Mutational analysis of a minibinder designed against a Wolbachia dTTP/UTP pyrophosphatase

The target was the dTTP/UTP pyrophosphatase of Wolbachia sp. subsp. Brugia malayi.

Target sequence: MIEQFLNNLILASSSERRIALLKQINIEPGLILPADIDEIPLRKELPKDYSIRMAKSKAEKIQSSNPDYFVLGIDTVVACGRRILLKAKNIEQAEKYIRLLSGRRHRVYTSVCLLTPDRSKQHIRTVVTIVKFKRLSEREIKYYLASEEWKNRAGGCNMQGLAGMFVLFLRGSYSSIIGLPLHETYCLLSNYFNLNLY

Starting binder sequence: MSEKAKKVIEMMENGADPNDVFDELVELSQEDLKELMSNDNPLLRKLAEFFFSPGDGDDDDDDEYDVQDELTDALEENHEKKKQ

Computed backbone of the complex, before any changes:
């Protein structure tokens, strides 16, 4: 029940999932300031490199106007092989994504970047989680698409919702899939903040 | 041969981008995929096999990603050759 308010920390994300994950470990950032950056992948950019660049760019954008703050930038990328699966923009794209993932492993990369106030120190952690979906029936695909849970999710996947029924296994970090790797984030913050979690 | 399967064959001949090829392959029926597994094009056969048998999950081998990356490389090479 001990909540740690980190008044010198900005979370460079408006994601309710990331806010809730921090709250799950009793951490509240002093400010929440979403970064508006160009999120277009570079040509042939690998998913891991893309996730790192996005997390870093988000943190840098917010710190440029807030130089006296620690800034936590985060990005979550769903990949099938080398293909980056961005947020599905419509049901047709969501269907193509779910059919591509059906019966396969995919990787979820979440990169976390912590910038210190002097901007001379940058700490980056990337967590890779492998997720295996069962082969989906046509009825399961229709059911999932009709739920609209695919909206605003990388790869069209909402693991906290109905897509959880499709997971045969995962190897890595569940919190990372949701949007923030709790272990790695706690480790990064504990290097600079006195986290008294009893 | 369905129209969708004929479209994939045409895309391979024209050197389509790997992601476009994958997007069409995911729309094919199991029957279409099985038919393409007998095609003269060795890359198309491997692609059809990949989507026909997506891995039954009898072990935790990461080799599935290596195969998909190899197929992507081959499609990218085909794309570059046909566009020159």
């Amino acid at each position: 029940m001990i909540e740690q308010f980190l008044n010198n920390l900005i979370l460079a994300s408006s994601s309710e999932r990331r806010i809730a994950l921090l709250k799950q470990i009793n951490i509240e950032p002093g400010l929440i300031l979403p970064a508006d950056i160009d999120e277009i992948p570079l040509r042939k950019e690998l998913p891991k490199d893309y996730s790192i660049r996005m997390a870093k760019s988000k943190a840098e954008k917010i710190q440029s106007s807030n130089p006296d703050y620690f800034v936590l930038g985060i990005d979550t990328v769903v990949a099938c092989g080398r293909r980056i699966l961005l947020k599905a923009k419509n049901i047709e794209q969501a269907e193509k994504y779910i059919r591509l993932l059906s019966g396969r492993r995919h990787r979820v990369y979440t990169s976390v970047c912590l910038l210190t106030p002097d901007r001379s120190k940058q700490h980056i952690r990337t967590v890779v989680t492998i997720v295996k979906f069962k082969r989906l029936s046509e009825r399961e695909i229709k059911y999932y698409l009709a739920s609209e849970e695919w909206k605003n999710r990388a790869g069209g996947c909402n693991m906290q919702g109905l897509a959880g029924m499709f997971v045969l296994f995962l190897r890595g970090s569940y919190s990372s899939i949701i949007g923030l790797p709790l272990h790695e984030t706690y480790c990064l913050l504990s290097n600079y903040f006195n986290l008294n979690l009893y | 041969m369905s129209e969708k399967a004929k479209k994939v064959i045409e895309m391979m001949e024209n050197g389509a981008d790997p992601n476009d090829v994958f997007d069409e392959l995911v729309e094919l029926s199991q029957e279409d995929l099985k038919e393409l597994m007998s095609n003269d094009n060795p890359l198309l056969r491997k692609l059809a096999e990949f989507f026909f048998s997506p891995g039954d999950g009898d072990d935790d081998d990461d080799d599935e990603y290596d195969v998909q990356d190899e197929l992507t490389d081959a499609l990218e090479e085909n794309h570059e050759k046909k566009k020159q």

All structures and outcomes reported here were predicted by computation, and none was measured.

After P54Y/D62H, the binder was predicted to bind more loosely than the starting design, which served as the initial reference. Both mutations lay in loop positions, where P54 had rested against target G103 and R135 and D62 had formed a salt bridge with target R105. The variant could not be placed reliably on the target. Losing the rigid proline, the negative charge or both may have been responsible, and neither mutation was kept.

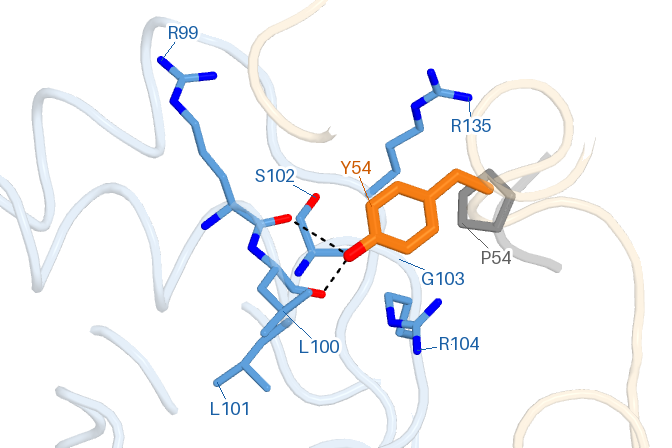
Binder mutation P54Y (old side chain gray, new one orange) is shown with target residues R99 to R104 and R135 (blue). The close-ups each come from a single predicted structure, whose polar contacts are dashed; the discussion ignores those that don't recur across predictions.

The D61G variant was expected to bind about as well as the reference. Loop residue D61 had made no persistent contact, whereas the glycine formed a hydrogen bond from its backbone to target R105, and binder D59 gained a salt bridge with the same arginine. These added contacts brought no evident benefit, and the reference was unchanged.

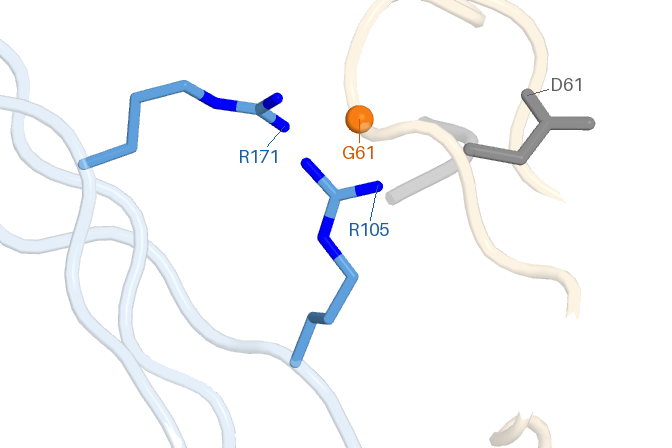
Binder mutation D61G is shown with target R105 and R171.

For D69N, the predicted verdict was a gain. In helix 5, D69 had simply lain against target R82; the asparagine preserved this contact and added a hydrogen bond to the R82 backbone. An amide can donate a hydrogen bond where a carboxylate cannot, which may explain why removing a negative charge helped even beside an arginine. Binder D61 also gained packing against target R105 and I130 and a salt bridge with R105. This variant became the reference.

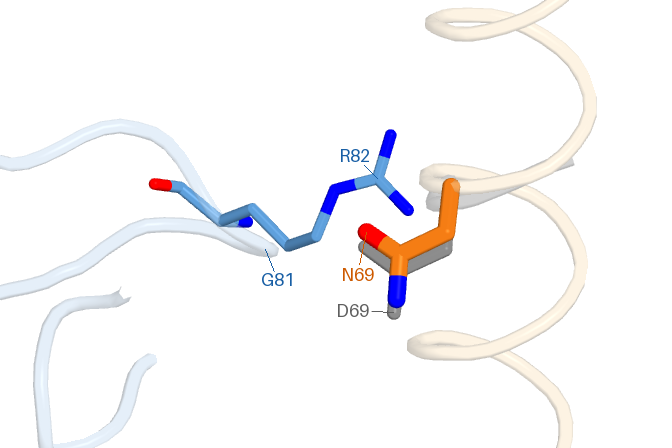
Binder mutation D69N is shown with target G81 and R82.

D40F/Q68F appeared highly detrimental to predicted binding and was discarded. Loop residue D40 had lacked a stable partner on the target, while Q68 in helix 5 had contacted target C80. Both mutations replaced a polar side chain with a bulky hydrophobic ring, but no dependable binding geometry emerged, and the loss could not be assigned to either.

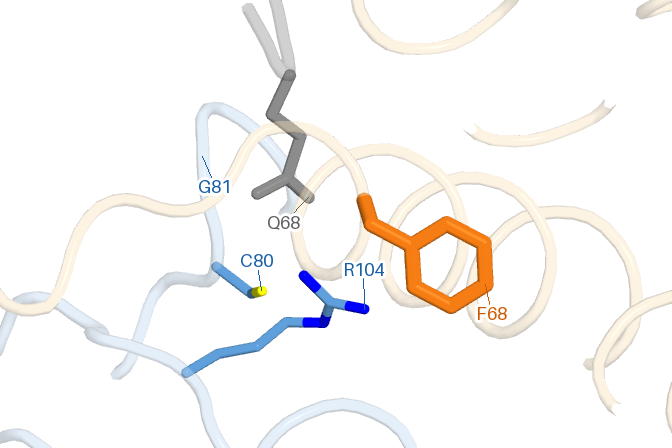
Binder mutation Q68F is shown with target C80, G81 and R104, with the variant superimposed on the earlier design's pose.

Relative to the reference, D73L made the modelled interaction weaker. D73 in helix 5 had formed a salt bridge with target R82, against which the leucine could only pack. Elsewhere, binder N19 gained a hydrogen bond to target R83, and binder F51 lost contact with target R104. Nonpolar contact was apparently a poor substitute for the charge pair, and D73 was retained.

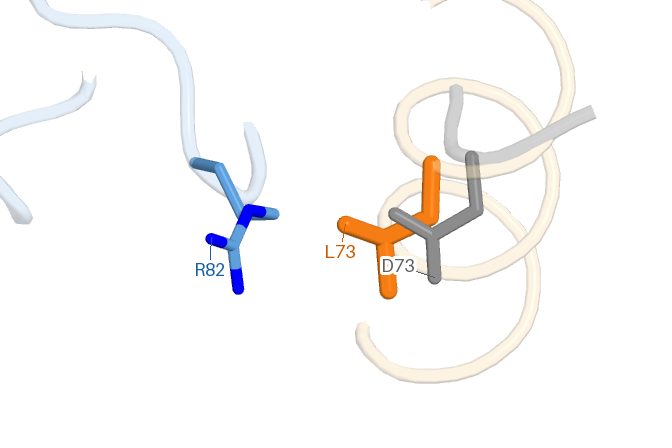
Binder mutation D73L is shown with target R82.

Q30Y/Y65M pushed predicted binding sharply downward and was not adopted. Q30 in helix 3 had only grazed target R135, whereas Y65 in helix 5 had packed against target G81 and R107. A flat aromatic ring suits both exposed glycine backbone and an arginine side chain, so its removal was a plausible cause. However, the variant's placement was too uncertain to interpret, and Q30Y could also have contributed.

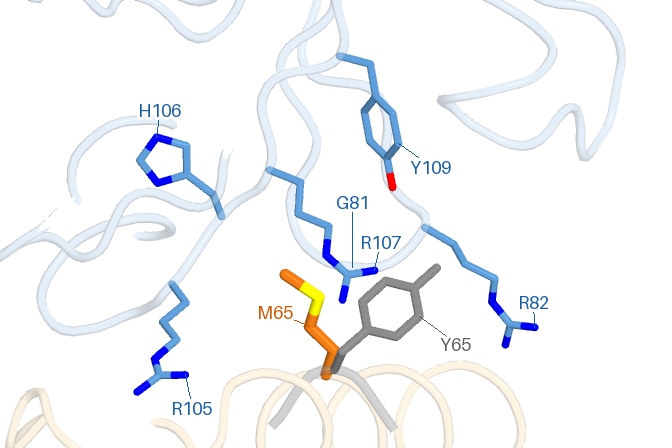
Binder mutation Y65M is shown with target G81, R82, R105, H106, R107 and Y109.

After F51V/P54N, the binder was predicted to bind far more loosely. F51 in helix 4 had leaned on target R104, and loop residue P54 on target G103 and R135. No credible complex was obtained for the variant. The shorter reach of valine and the greater backbone freedom of asparagine may each have undermined this patch, and the reference stood.

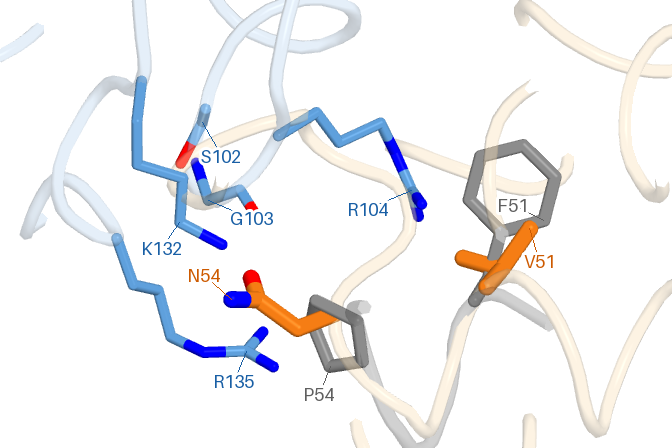
Binder mutations F51V/P54N are shown with target S102, G103, R104, K132 and R135, with the variant superimposed on the earlier design's pose.

The F22V/N69M variant was expected to bind on par with the reference. In helix 2, F22 had made no lasting contact, and the valine only brushed target R83 and L100. At position 69, methionine gave up the hydrogen bond to the target R82 backbone but packed against both G81 and R82. Binder Q68 shifted from target C80 to G81, bonding to its backbone, and binder E64 exchanged a salt bridge with target R104 for packing against R105. Gains and losses may have cancelled, and the pair was not carried forward.

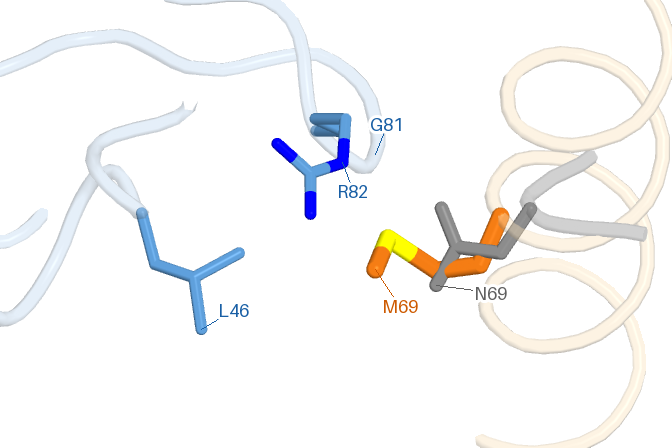
Binder mutation N69M is shown with target L46, G81 and R82.

For F51W/N69S, the computed verdict was a loss. The tryptophan reached target L100 in addition to R104, while the serine still touched target R82 but lacked the asparagine's hydrogen bond to its backbone. Serine may have been too small to compensate through packing, or the larger ring may have fitted poorly. Both mutations were dropped.

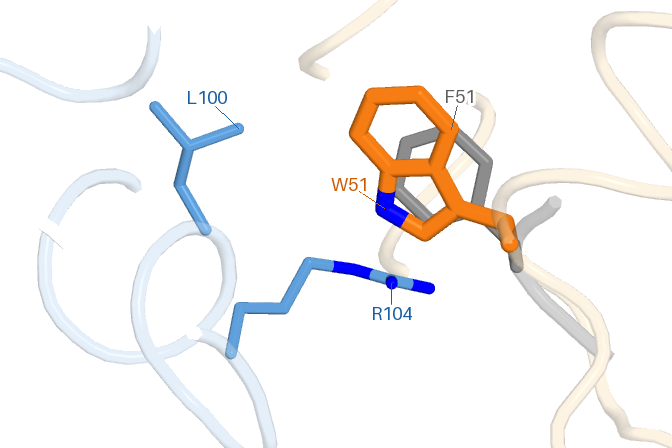
Binder mutation F51W is shown with target L100 and R104.

E27M appeared beneficial to predicted binding. E27 in helix 2 had made only marginal contact with target R99, whereas the methionine lay against target E95 and K96. Neighboring binder V26 also gained contact with K96, although binder E64 lost its salt bridge with target R104. A flexible nonpolar side chain probably suited the aliphatic portions of these charged target residues, and it may also have relieved repulsion from E95. The reference now carried E27M/D69N.

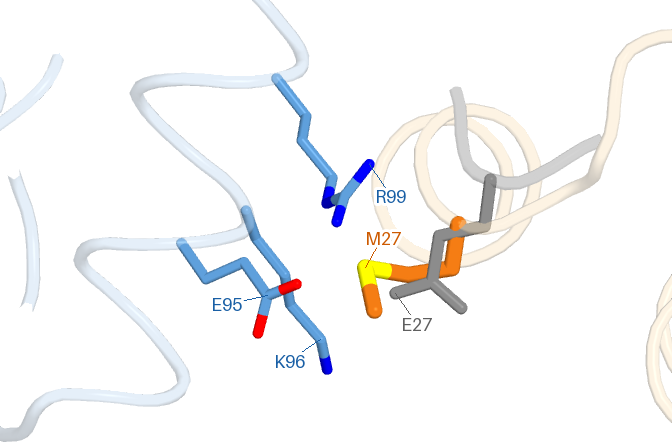
Binder mutation E27M is shown with target E95, K96 and R99.

Relative to this reference, M12Y/Q68Y made the modelled interaction neither clearly stronger nor weaker. Position 12 in helix 1 had no consistent target contact with either side chain. Q68 had touched target C80 and G81, of which the tyrosine kept only C80; binder N69 picked up contact with G81, and binder P54 lost target G103. An aromatic ring at position 68 thus seemed tolerable in this setting, but the pair was not retained.

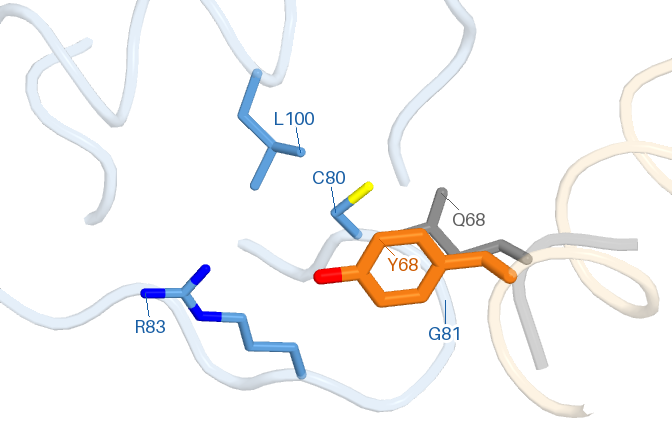
Binder mutation Q68Y is shown with target C80, G81, R83 and L100.

D61G/Q68M pushed predicted binding upward. Position 61 only skimmed target R105 before and after, and methionine packed against target C80 and G81 as glutamine had. Binder E64 gained a salt bridge with target K132, while binder D62 lost one with target R107. A nonpolar thioether may have matched the cysteine and glycine surface better than an amide. The earlier neutral result for D61G was consistent with this reading, but it came from a different background and did not isolate the effect of Q68M. Both mutations entered the reference.

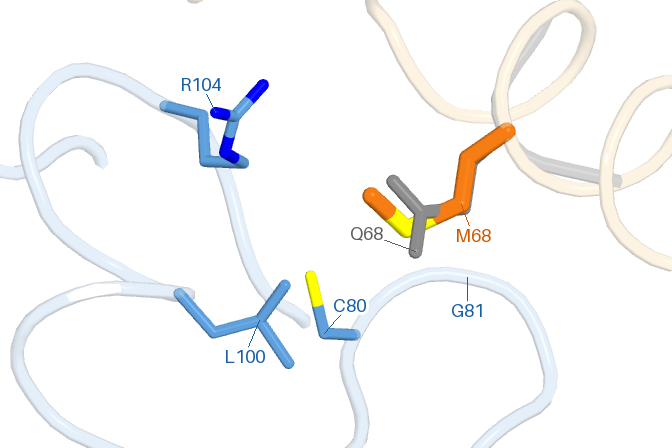
Binder mutation Q68M is shown with target C80, G81, L100 and R104.

After D73A, the binder was predicted to bind more loosely. The salt bridge with target R82 disappeared, and the alanine made no sustained contact in its place. Binder D62 regained its salt bridge with target R107, and binder E64 lost its own with target K132. Together with D73L, this suggested that position 73 contributed through its charge, and the aspartate stayed.

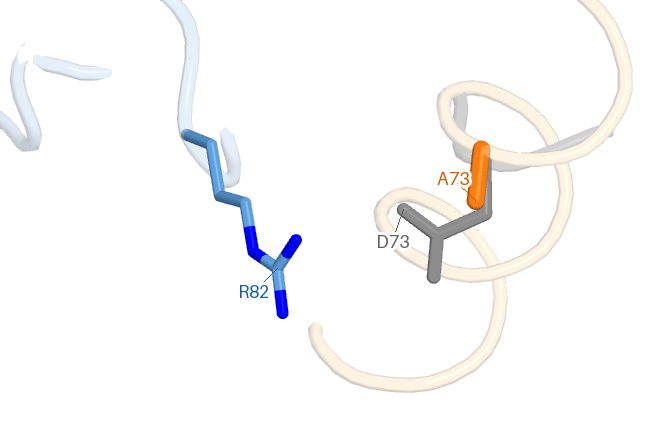
Binder mutation D73A is shown with target R82.

The F51Y/N69E variant was expected to bind much more weakly than the reference and was set aside. F51 had contacted target L100 and R104, but the tyrosine kept only R104. The glutamate still packed against target R82, with a salt bridge replacing the hydrogen bond to its backbone. Target R104 gained a hydrogen bond with the backbone of binder F50 and a salt bridge with binder E64. However, E64 lost its bond to the target R105 backbone, and binder V26 and M68 lost contact with target K96 and C80, respectively. The new charge pairs apparently did not offset these losses, which could not be traced to either mutation alone.

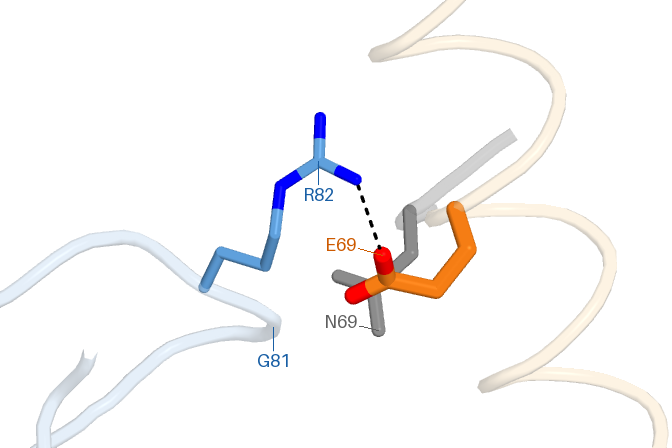
Binder mutation N69E is shown with target G81 and R82.

For M27N, the predicted verdict was a large loss. The methionine's packing against target E95 and K96 gave way to a glancing contact with R99, and binder V26 also lost K96. Binder E64 traded its salt bridge with target K132 for packing against R105, and binder D62 paired with target R107. Because asparagine is also uncharged, the benefit of methionine probably came from its length and nonpolar surface more than from charge removal. M27 was retained.

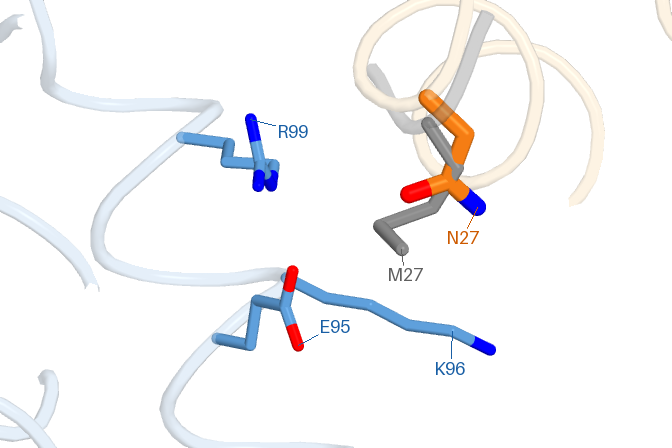
Binder mutation M27N is shown with target E95, K96 and R99.

The best design overall was E27M/D61G/Q68M/D69N. It was predicted to bind far better than the starting design, and its interface was modelled with confidence.

Final binder sequence: MSEKAKKVIEMMENGADPNDVFDELVMLSQEDLKELMSNDNPLLRKLAEFFFSPGDGDDDGDDEYDVMNELTDALEENHEKKKQ

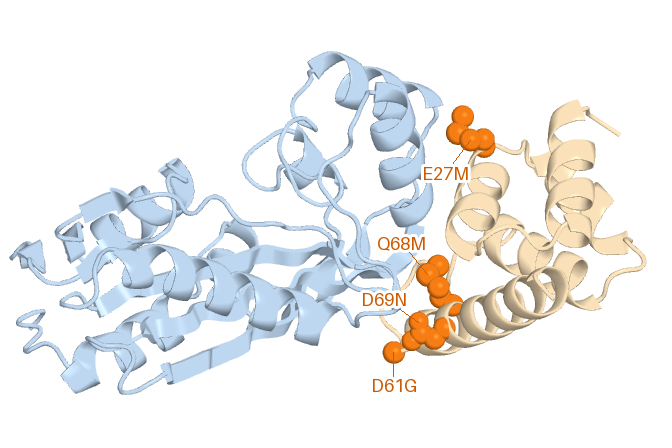
The final complex is shown with the target in pale blue, the binder in pale orange and the side chains that differ from the start as orange spheres.

Overall, the predictions favored a binder that combined nonpolar packing with well-placed acidic residues on this arginine- and lysine-rich surface. In binder helix 2, V26 and a long nonpolar residue at position 27 covered target E95, K96, R99 and L100, while D23 and E24 paired with target R83 and K96. Binder F50 and F51 lay against target R104, with F51 also reaching L100, and binder P54 met target R135. The acidic binder stretch from D62 to E64 engaged target R104, R105, R107 and K132. Along the target loop from C80 to R82, the favored binder residues were tyrosine at 65, methionine at 68, an asparagine bonded to the target backbone at 69 and aspartate at 73. The predictions argued most directly against a short polar residue at 27 and against removing the charge at 73. Replacing F51, P54 or Y65, or placing serine or glutamate at 69, was also disfavored, although that evidence came only from paired mutations. Additional salt bridges alone did not ensure better predicted binding.